# Side-chain swaps in an antibody Fv against a FeoA-like protein

The target is a bacterial ferrous iron transporter FeoA-like domain-containing protein.

Target sequence: MADESDTESRFQALPGRPISGPTATLASTRIGRGGRVHDVRGEDAISLRLLEMGLTPGVPVRVVAQAPLGDPLEVEVRGYRLSIRRAEAARVAVDPD

Starting Fv, numbered sequentially along each chain: VH: QVQLQESGPGLVKPSETLSLTCTVSGFSVSDYTWHWVRQAPGKGLEWLGVINLLDLTHYNTPFTSRLTISVDTSKNQFSLKLSSVTAADTAVYYCARMRSLYFDHWGQGTLVTVSS VL: EIVLTQSPDFQSVTPKEKVTITCRASQSVESLLHWYQQKPDQSPKLLIKHVSTLESGIPSRFSGSGSGTDFTLTINSLEAEDAATYYCQQLDNAPHTFGQGTKLEIK

This is the structural model for those sequences.
């Protein structure tokens, strides 16, 4: 358990739990809708960046807009608005409201 | 090793625009989320705003009409402009890196004095 | 806006004593509560992240605890170099806020 690397500090719970069953994602969430982040899939640099921006399990999240071509999405989380590509948003599993 | 260095004029006249730049070394400005914080003499820390390349720009409520934060990826810098300054804007200004929702690196700070 | 209230504002302390600083949040910040040390004329330095995780290079005499709205920074066996101002910070929601600070001085 001693993670001596201090590789950019870690959240209490690791992201990227196993894929199982259908789960709504931030990418499949309609404009004006939201829920709570269930988890962030994957264990690579993209997933770490999503967690670092505050897309952590349990946090409320809402899709507020999308660009004219449908990508990227604008989401609201932790009082911020973030622009997230749909491919990245698909990594964010959401428990819908 | 990440290092952050604030730069800009130390004296700004009232009603003018305060302009500061934070130069980032050791990491790409594109890879993290960046904040500005200030501290008036003898006072506590006040968060100003945040930026990253996922088009996150968010300003603390009192500053929404006066504050602009921007990024220059070619110079590996991010910047702050605060318009219409008064003596109340006199402070030490810090830039900071956020990771995992805490600030792990701070610049050394630069004092900006607003005075005639 | 989440208000963080620290206690005490100021404390004069003797070396080797145990010092406790509290931070109370006006609403839950879960575990997104951090502690910084600021010495005179220096920038803040991260001590403890996520309530209780000690930052690399910080002496083990520092510890943090708490959850939700009530948090504590503890310095076991204070040393002279620990004279500083200590701030708690929350990043649960914008605007990100700091406590007003707790200044420790050595007797």
């Amino acid at each position: 358990m001693a993670d001596e690397s201090d590789t950019e500090s870690r959240f209490q719970a690791l992201p990227g739990r196993p894929i199982s069953g259908p789960t709504a994602t931030l990418a499949s969430t309609r404009i004006g809708r939201g829920g709570r982040v269930h988890d962030v899939r994957g264990e690579d640099a993209i997933s770490l960046r999503l967690l670092e921006m505050g897309l952590t399990p349990g946090v409320p999240v809402r899709v507020v807009a999308q660009a004219p071509l449908g990508d990227p999405l604008e989401v609201e989380v932790r009082g911020y608005r973030l622009s997230i590509r749909r491919a990245e948003a698909a990594r964010v599993a959401v428990d819908p409201d | 090793q990440v290092q952050l260095q604030e730069s800009g004029p130390g004296l700004v006249k009232p009603s003018e625009t305060l302009s500061l730049t934070c130069t980032v070394s050791g990491f790409s400005v594109s890879d993290y989320t960046w904040h500005w914080v200030r501290q008036a003499p003898g006072k506590g820390l006040e968060w100003l705003g945040v930026i990253n390349l996922l088009d996150l720009t968010h300003y603390n409520t009192p500053f929404t009409s006066r504050l602009t934060i921007s990024v220059d990826t070619s110079k590996n810098q991010f910047s702050l402009k605060l318009s219409s300054v008064t003596a109340a804007d006199t402070a030490v200004y810090y830039c900071a890196r956020m990771r995992s929702l805490y600030f792990d690196h701070w610049g050394q700070g630069t004092l900006v004095t607003v005075s005639s | 806006e989440i208000v963080l209230t620290q206690s005490p504002d100021f404390q004069s302390v003797t070396p080797k004593e145990k010092v406790t600083i509290t931070c109370r949040a006006s609403q839950s910040v879960e575990s997104l509560l951090h502690w910084y040390q600021q010495k005179p004329d220096q920038s803040p330095k991260l001590l403890i992240k996520h309530v209780s995780t000690l930052e690399s290079g910080i002496p083990s005499r520092f510890s943090g605890s708490g959850s939700g709205t009530d948090f504590t920074l503890t310095i076991n066996s204070l040393e002279a170099e620990d004279a500083a101002t200590y701030y708690c910070q929350q990043l649960d929601n914008a605007p990100h806020t700091f406590g007003q600070g707790t200044k420790l001085e050595i007797k």

All structures and outcomes here are computed rather than measured, with each effect judged by comparing predicted interfaces.

## VH L101D

What happens when a leucine in CDR-H3 becomes aspartate? VH L101D is strongly disfavored by the calculation. VH Leu101 rests against the target's Gly54, a loop residue whose lack of a side chain lets a nonpolar group approach the backbone. With aspartate, the model cannot place the Fv reliably. A plausible reason is that a charged group is costly to pull out of water, especially near the target's acidic Glu52.

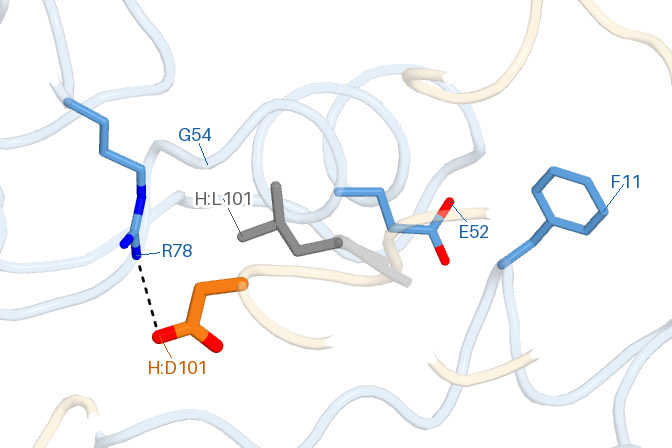
VH L101D, with the old side chain gray, the new one orange, and target residues Phe11, Glu52, Gly54 and Arg78 blue. Throughout, dashed lines are the polar contacts of just the one model drawn; a bond that most other predictions lack is treated as absent in the text.

## VH L56N + VL H96M

Suppose CDR-H2 gains a polar side chain while CDR-L3 gives one up: how does the design fare? With VH L56N + VL H96M it is far less likely to bind, by the model. Both original residues meet Tyr80 on a target strand. VH Leu56 lies against it and nearby Leu82, while VL His96 touches it and forms a hydrogen bond with it. The variant has no dependable placement, and this trial alone cannot divide the blame.

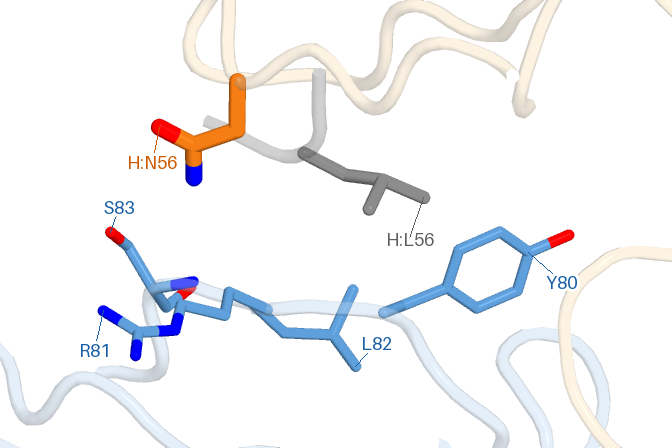
VH L56N, laid onto the earlier design's pose, beside target Tyr80, Arg81, Leu82 and Ser83.

## VL S56H

Does a histidine in CDR-L2 matter? VL S56H is expected to make little difference, so the starting design remains the running best. Neither serine nor histidine keeps a steady contact with the target here. The Fv does shift, bringing VH Asn52 against target Met53 and letting the backbone of VH Ser100 hydrogen-bond to target Glu52, but these additions bring no clear advantage.

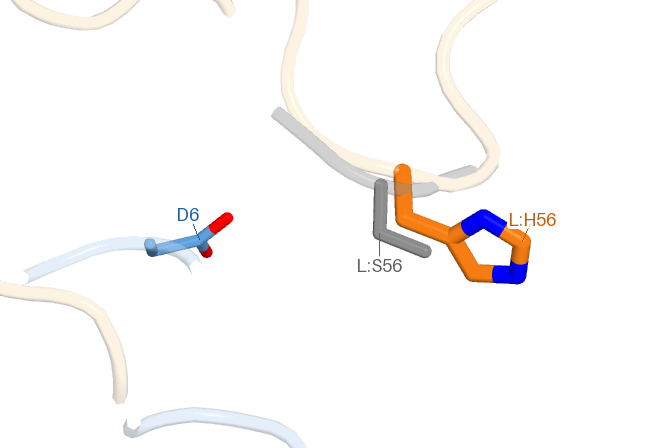
VL S56H, shown with target Asp6.

## VH L56I + VL N93Y

What about an isomer of leucine in CDR-H2 together with an aromatic ring in CDR-L3? VH L56I + VL N93Y is expected to hurt badly. VL Asn93 sits against target Arg78 and hydrogen-bonds to the backbone of target Gly79, a close fit that the much longer tyrosine may be unable to copy. Isoleucine branches nearer the backbone than leucine and could sit differently against the target's Tyr80 and Leu82. No convincing complex emerges, and either swap could be responsible.

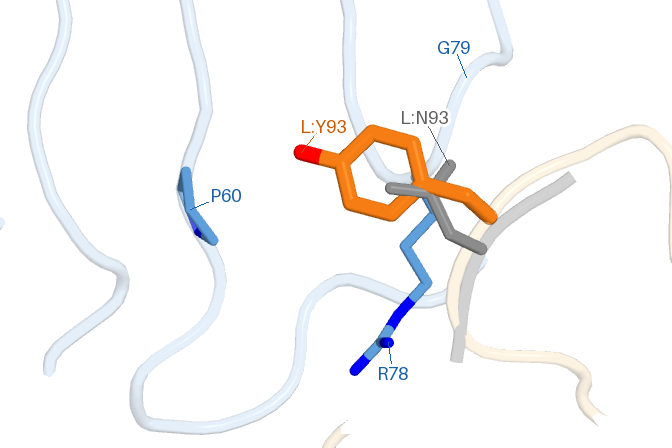
VL N93Y beside target Pro60, Arg78 and Gly79.

## VH V50E

How does glutamate compare with valine at the start of CDR-H2? The calculation heavily disfavors VH V50E. VH Val50 offers a small nonpolar surface to the ring of target Tyr80. Glutamate is longer and charged, so it probably crowds the site or is shielded from water without a compensating partner. The model no longer settles on a binding arrangement.

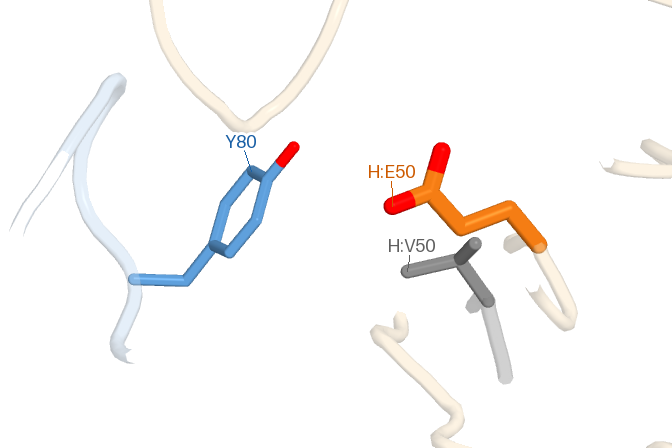
VH V50E next to target Tyr80.

## VL L91I + D92E

What do two conservative changes side by side in CDR-L3 do? By the model, VL L91I + D92E makes the Fv much less likely to bind. VL Leu91 only grazes target Arg78, but VL Asp92 holds that arginine through a salt bridge and a backbone hydrogen bond. The variant's position is too uncertain to interpret. Although the charge is preserved, a longer acid or altered branching next door may distort the loop.

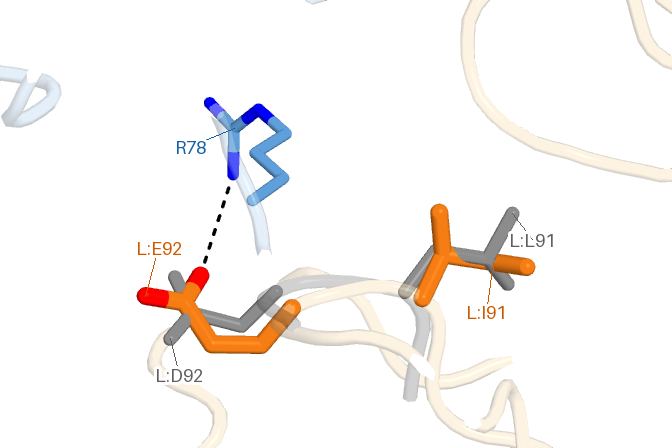
VL L91I + D92E with target Arg78.

## VL H96M

How does the methionine in CDR-L3 behave alone? VL H96M is strongly disfavored by the calculation. Methionine can supply nonpolar contact but is a poor substitute for histidine as a hydrogen-bond partner to target Tyr80, which may be why the predicted complex becomes unreliable. This swap is enough to produce a large loss like that of the second trial, leaving the effect of VH L56N unknown.

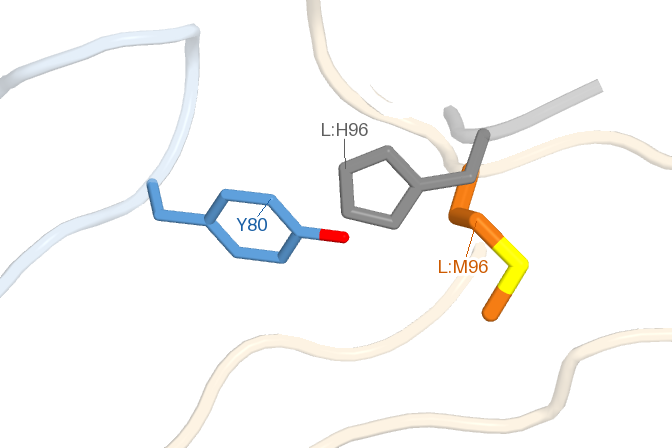
VL H96M beside target Tyr80.

## VH L56Q

What if VH position 56 takes glutamine? VH L56Q is favored by the calculation and becomes the running best. Where leucine lay against the target's Tyr80 and Leu82, glutamine reaches Ser83 on the same strand and hydrogen-bonds to its backbone. The Fv shifts, and the backbone of VH Ser100 gains a hydrogen bond to target Glu52.

That bond to Glu52 also appeared with VL S56H, without benefit. The likelier source of the gain is therefore the glutamine's amide, carried on a side chain long enough to reach the strand's backbone.

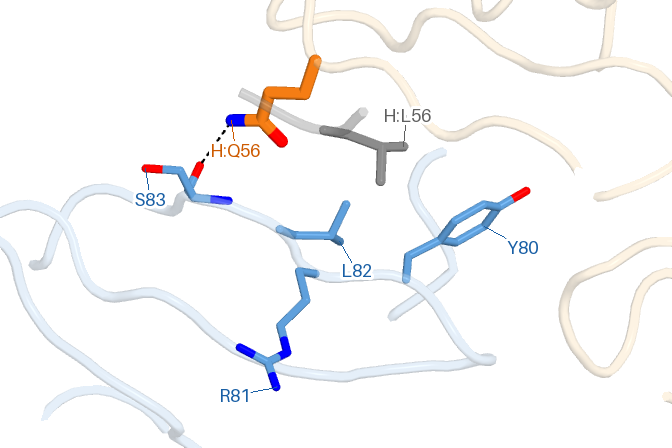
VH L56Q along target Tyr80, Arg81, Leu82 and Ser83.

## VH L101S + VL L32E

With that glutamine in place, what comes of making two more leucines polar? VH L101S + VL L32E leaves the design far less likely to bind, by the model. VH Leu101 covers target Gly54, and VL Leu32 in CDR-L1 lightly brushes target Arg78. Glutamate might in principle pair with that arginine, but no trustworthy structure supports the idea. Losing nonpolar bulk at VH 101 would fit the earlier aspartate result, though the two swaps are not separated.

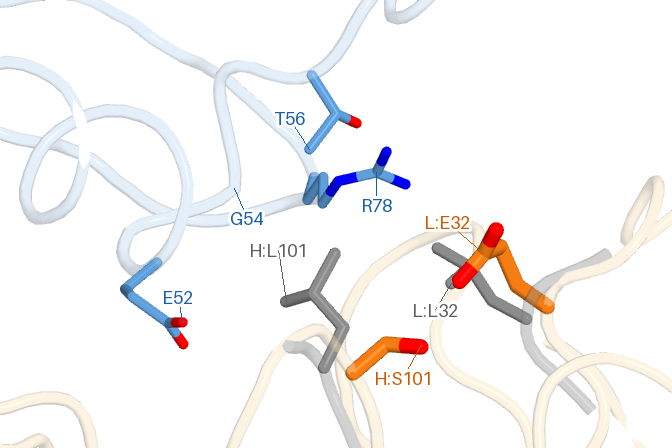
VH L101S + VL L32E, laid onto the earlier design's pose, with target Glu52, Gly54, Thr56 and Arg78.

## VH L53F + S100Q

How do larger side chains in CDR-H2 and CDR-H3 fare? VH L53F + S100Q is expected to help, and both swaps join the running best. VH Leu53 touched Arg49 on the target's helix, whereas phenylalanine also reaches target Met53. A broad ring suits both methionine and the nonpolar stem of arginine. VH Gln100 keeps the backbone hydrogen bond that serine made to target Glu52. The ring offers the more visible explanation, but the credit belongs to the pair.

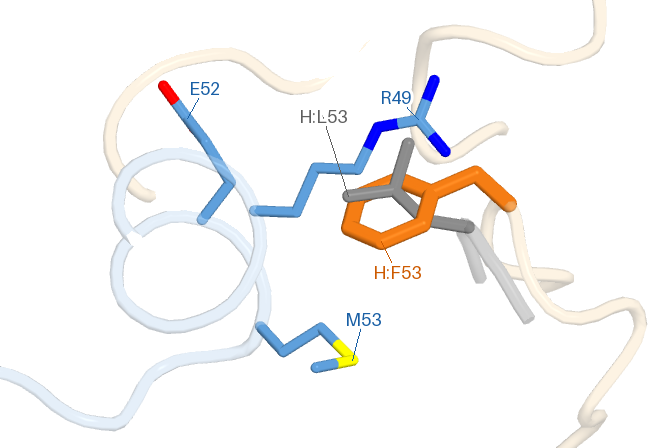
VH L53F with target Arg49, Glu52 and Met53.

## VH N52L

And if the asparagine beside that phenylalanine becomes leucine? VH N52L makes the design more likely to bind, by the model, and is carried forward. VH Asn52 had only glancing contact with the target's Met53 and Leu82, and leucine merely skims the latter. These contacts do not explain the gain, although a nonpolar side chain may be more at home among such neighbors.

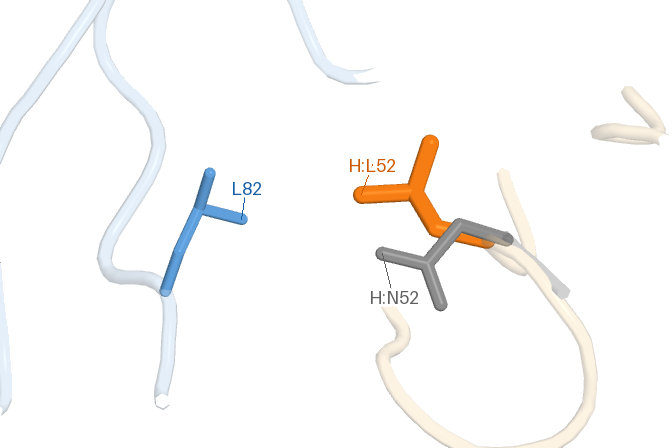
VH N52L near target Leu82, with the old binder laid onto the new pose.

## VL D92Y

How much does the charge at VL position 92 count? The calculation neither favors nor disfavors VL D92Y, and the running best keeps aspartate. Tyrosine gives up the salt bridge to target Arg78 but retains the backbone hydrogen bond. Elsewhere, VL Asn93 loses its bond to target Gly79, and VL His96 no longer presses against target Tyr80. The salt bridge thus seems dispensable in this design, and the contacts do not show what offsets the losses.

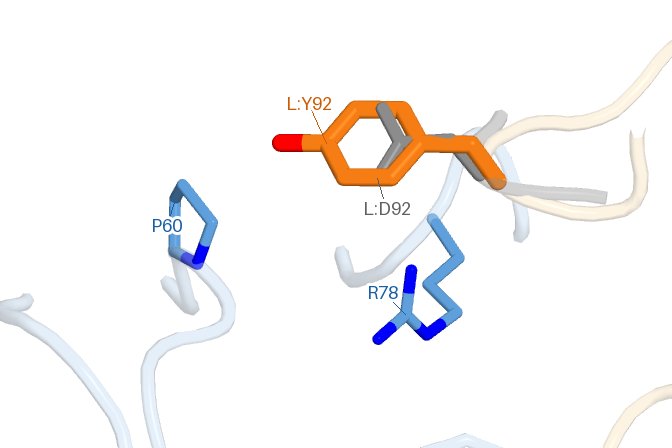
VL D92Y beside target Pro60 and Arg78.

## VL A94P

What does proline do in the middle of CDR-L3? VL A94P is expected to hurt severely. VL Ala94 forms a backbone-to-backbone hydrogen bond with target Arg78 and nestles against the target's Gly79 and Tyr80. Proline has no backbone NH and restricts the shape of the loop, either of which could spoil this close approach. The model finds no credible placement for the variant.

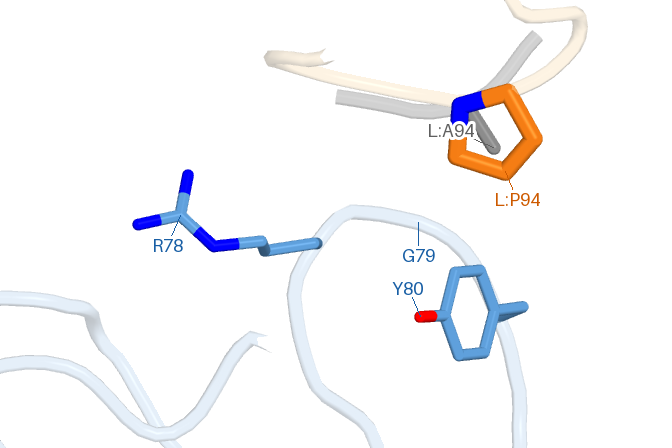
VL A94P with target Arg78, Gly79 and Tyr80.

## VL L32I

Does moving a methyl branch in CDR-L1 register? With VL L32I the design is about as likely to bind as before, by the model, and the swap is not kept. Both isomers make only faint contact with target Arg78. VH Leu101 loses its contact with target Gly54 at no evident cost, suggesting that this particular contact is not the whole value of that leucine.

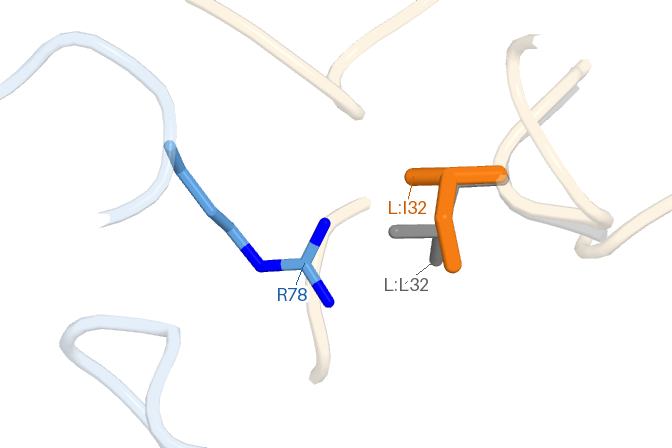
VL L32I near target Arg78.

## VH F27L

What follows from removing an aromatic ring in CDR-H1? VH F27L is expected neither to help nor to hurt, so the running best stands. VH Phe27 touches target Met1, while leucine has no lasting contact and the Fv shifts. Chain ends are often mobile, so contact with the target's first residue may be worth little.

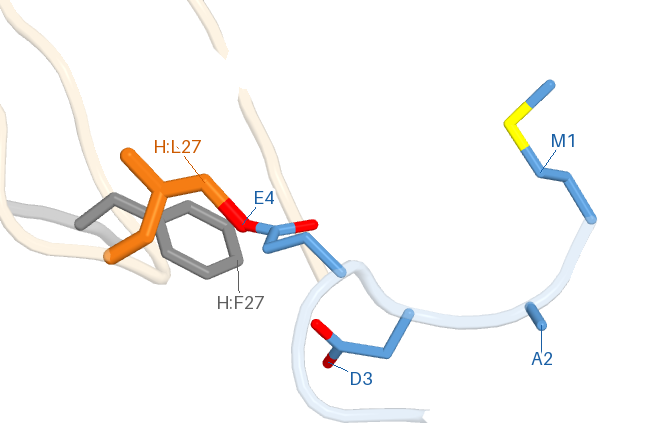
VH F27L with target Met1, Ala2, Asp3 and Glu4.

## VL A94L

How does leucine do at VL position 94? VL A94L is disfavored by the calculation, though less severely than proline. The backbone bond to target Arg78 and the contact with target Tyr80 survive, but the contact with target Gly79 goes. In the other chain, VH Val50, Gln56 and His58 lose their contacts with the target's Tyr80, Leu82 and Arg81, respectively. The extra bulk may wedge CDR-H2 away from the strand.

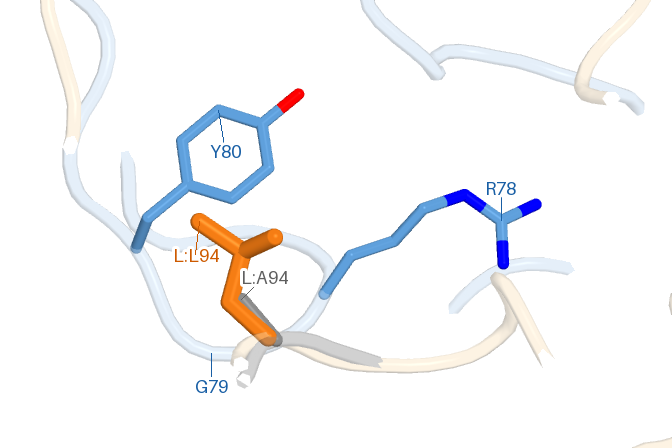
VL A94L beside target Arg78, Gly79 and Tyr80.

## VH H58L + L101Q

What if CDR-H2 gains a leucine while CDR-H3 loses one? VH H58L + L101Q is less likely to bind than the running best, by the model. VH His58 spans the target's Tyr80, Arg81 and Leu82, and leucine misses the arginine. VH Leu101, which by now touches the target's Gly54 and Arg78, gives way to a glutamine that hydrogen-bonds to the backbone of target Glu52. The Fv shifts, and VH Val50 parts from target Tyr80. The new bond apparently does not repay the lost contacts, but neither swap can be singled out.

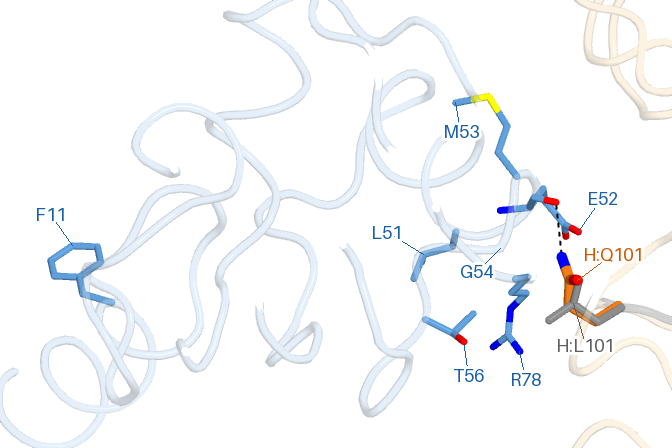
VH L101Q among target residues including Glu52, Gly54 and Arg78.

## VH H58F + VL D92Y

How does phenylalanine at VH 58 combine with tyrosine at VL 92? The calculation puts VH H58F + VL D92Y about level with the running best, which stays unchanged. Phenylalanine keeps histidine's contacts with the target's Tyr80, Arg81 and Leu82, suggesting that a flat ring is what suits this spot. The CDR-L3 losses seen with VL D92Y alone recur, and VH Gln56 slips off target Leu82, with no clear net penalty.

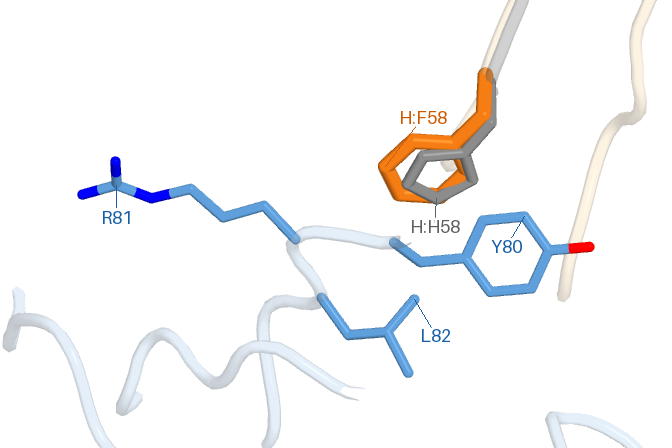
VH H58F along target Tyr80, Arg81 and Leu82.

## The design with VH N52L + L53F + L56Q + S100Q

The overall best carries these four VH swaps and an unchanged VL. By the model, it is far more likely to bind than the starting design, and its interface is predicted with confidence.

Final sequence: VH: QVQLQESGPGLVKPSETLSLTCTVSGFSVSDYTWHWVRQAPGKGLEWLGVILFLDQTHYNTPFTSRLTISVDTSKNQFSLKLSSVTAADTAVYYCARMRQLYFDHWGQGTLVTVSS VL: EIVLTQSPDFQSVTPKEKVTITCRASQSVESLLHWYQQKPDQSPKLLIKHVSTLESGIPSRFSGSGSGTDFTLTINSLEAEDAATYYCQQLDNAPHTFGQGTKLEIK

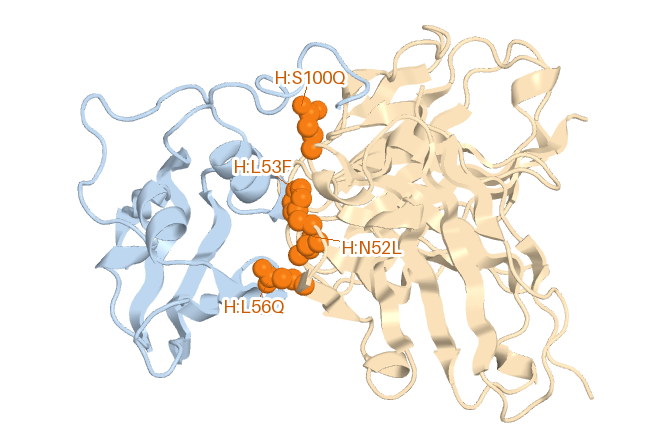
The whole final complex, with the target pale blue, the binder pale orange and the side chains that differ from the start as orange spheres.

## What does this target want from a binder?

The predictions favor a close fit along the target's loop and strand from Arg78 to Ser83, centered on Tyr80. Around that tyrosine they prefer a small nonpolar valine at VH 50, a hydrogen-bonding histidine at VL 96 and a compact alanine at VL 94. VL 92 to 94 hold the target's Arg78 and Gly79 largely through hydrogen bonds involving backbone atoms, and the acid at VL 92 appears optional. Farther along the strand, glutamine at VH 56 reaches the backbone of target Ser83, and a ring seems to suit VH 58.

Toward the target's helix, the predictions favor phenylalanine at VH 53, tested only together with glutamine at VH 100, and leucines at VH 52 and VH 101. The swaps tried at VH 27, VL 56 and, on its own, VL 32 matter little.

The calculations argue against acids at VH 50 or VH 101, methionine at VL 96, and proline or added bulk at VL 94. Paired swaps also suggest caution with other polar residues at VH 101, a large ring at VL 93, and even conservative changes made together at VL 91 and 92.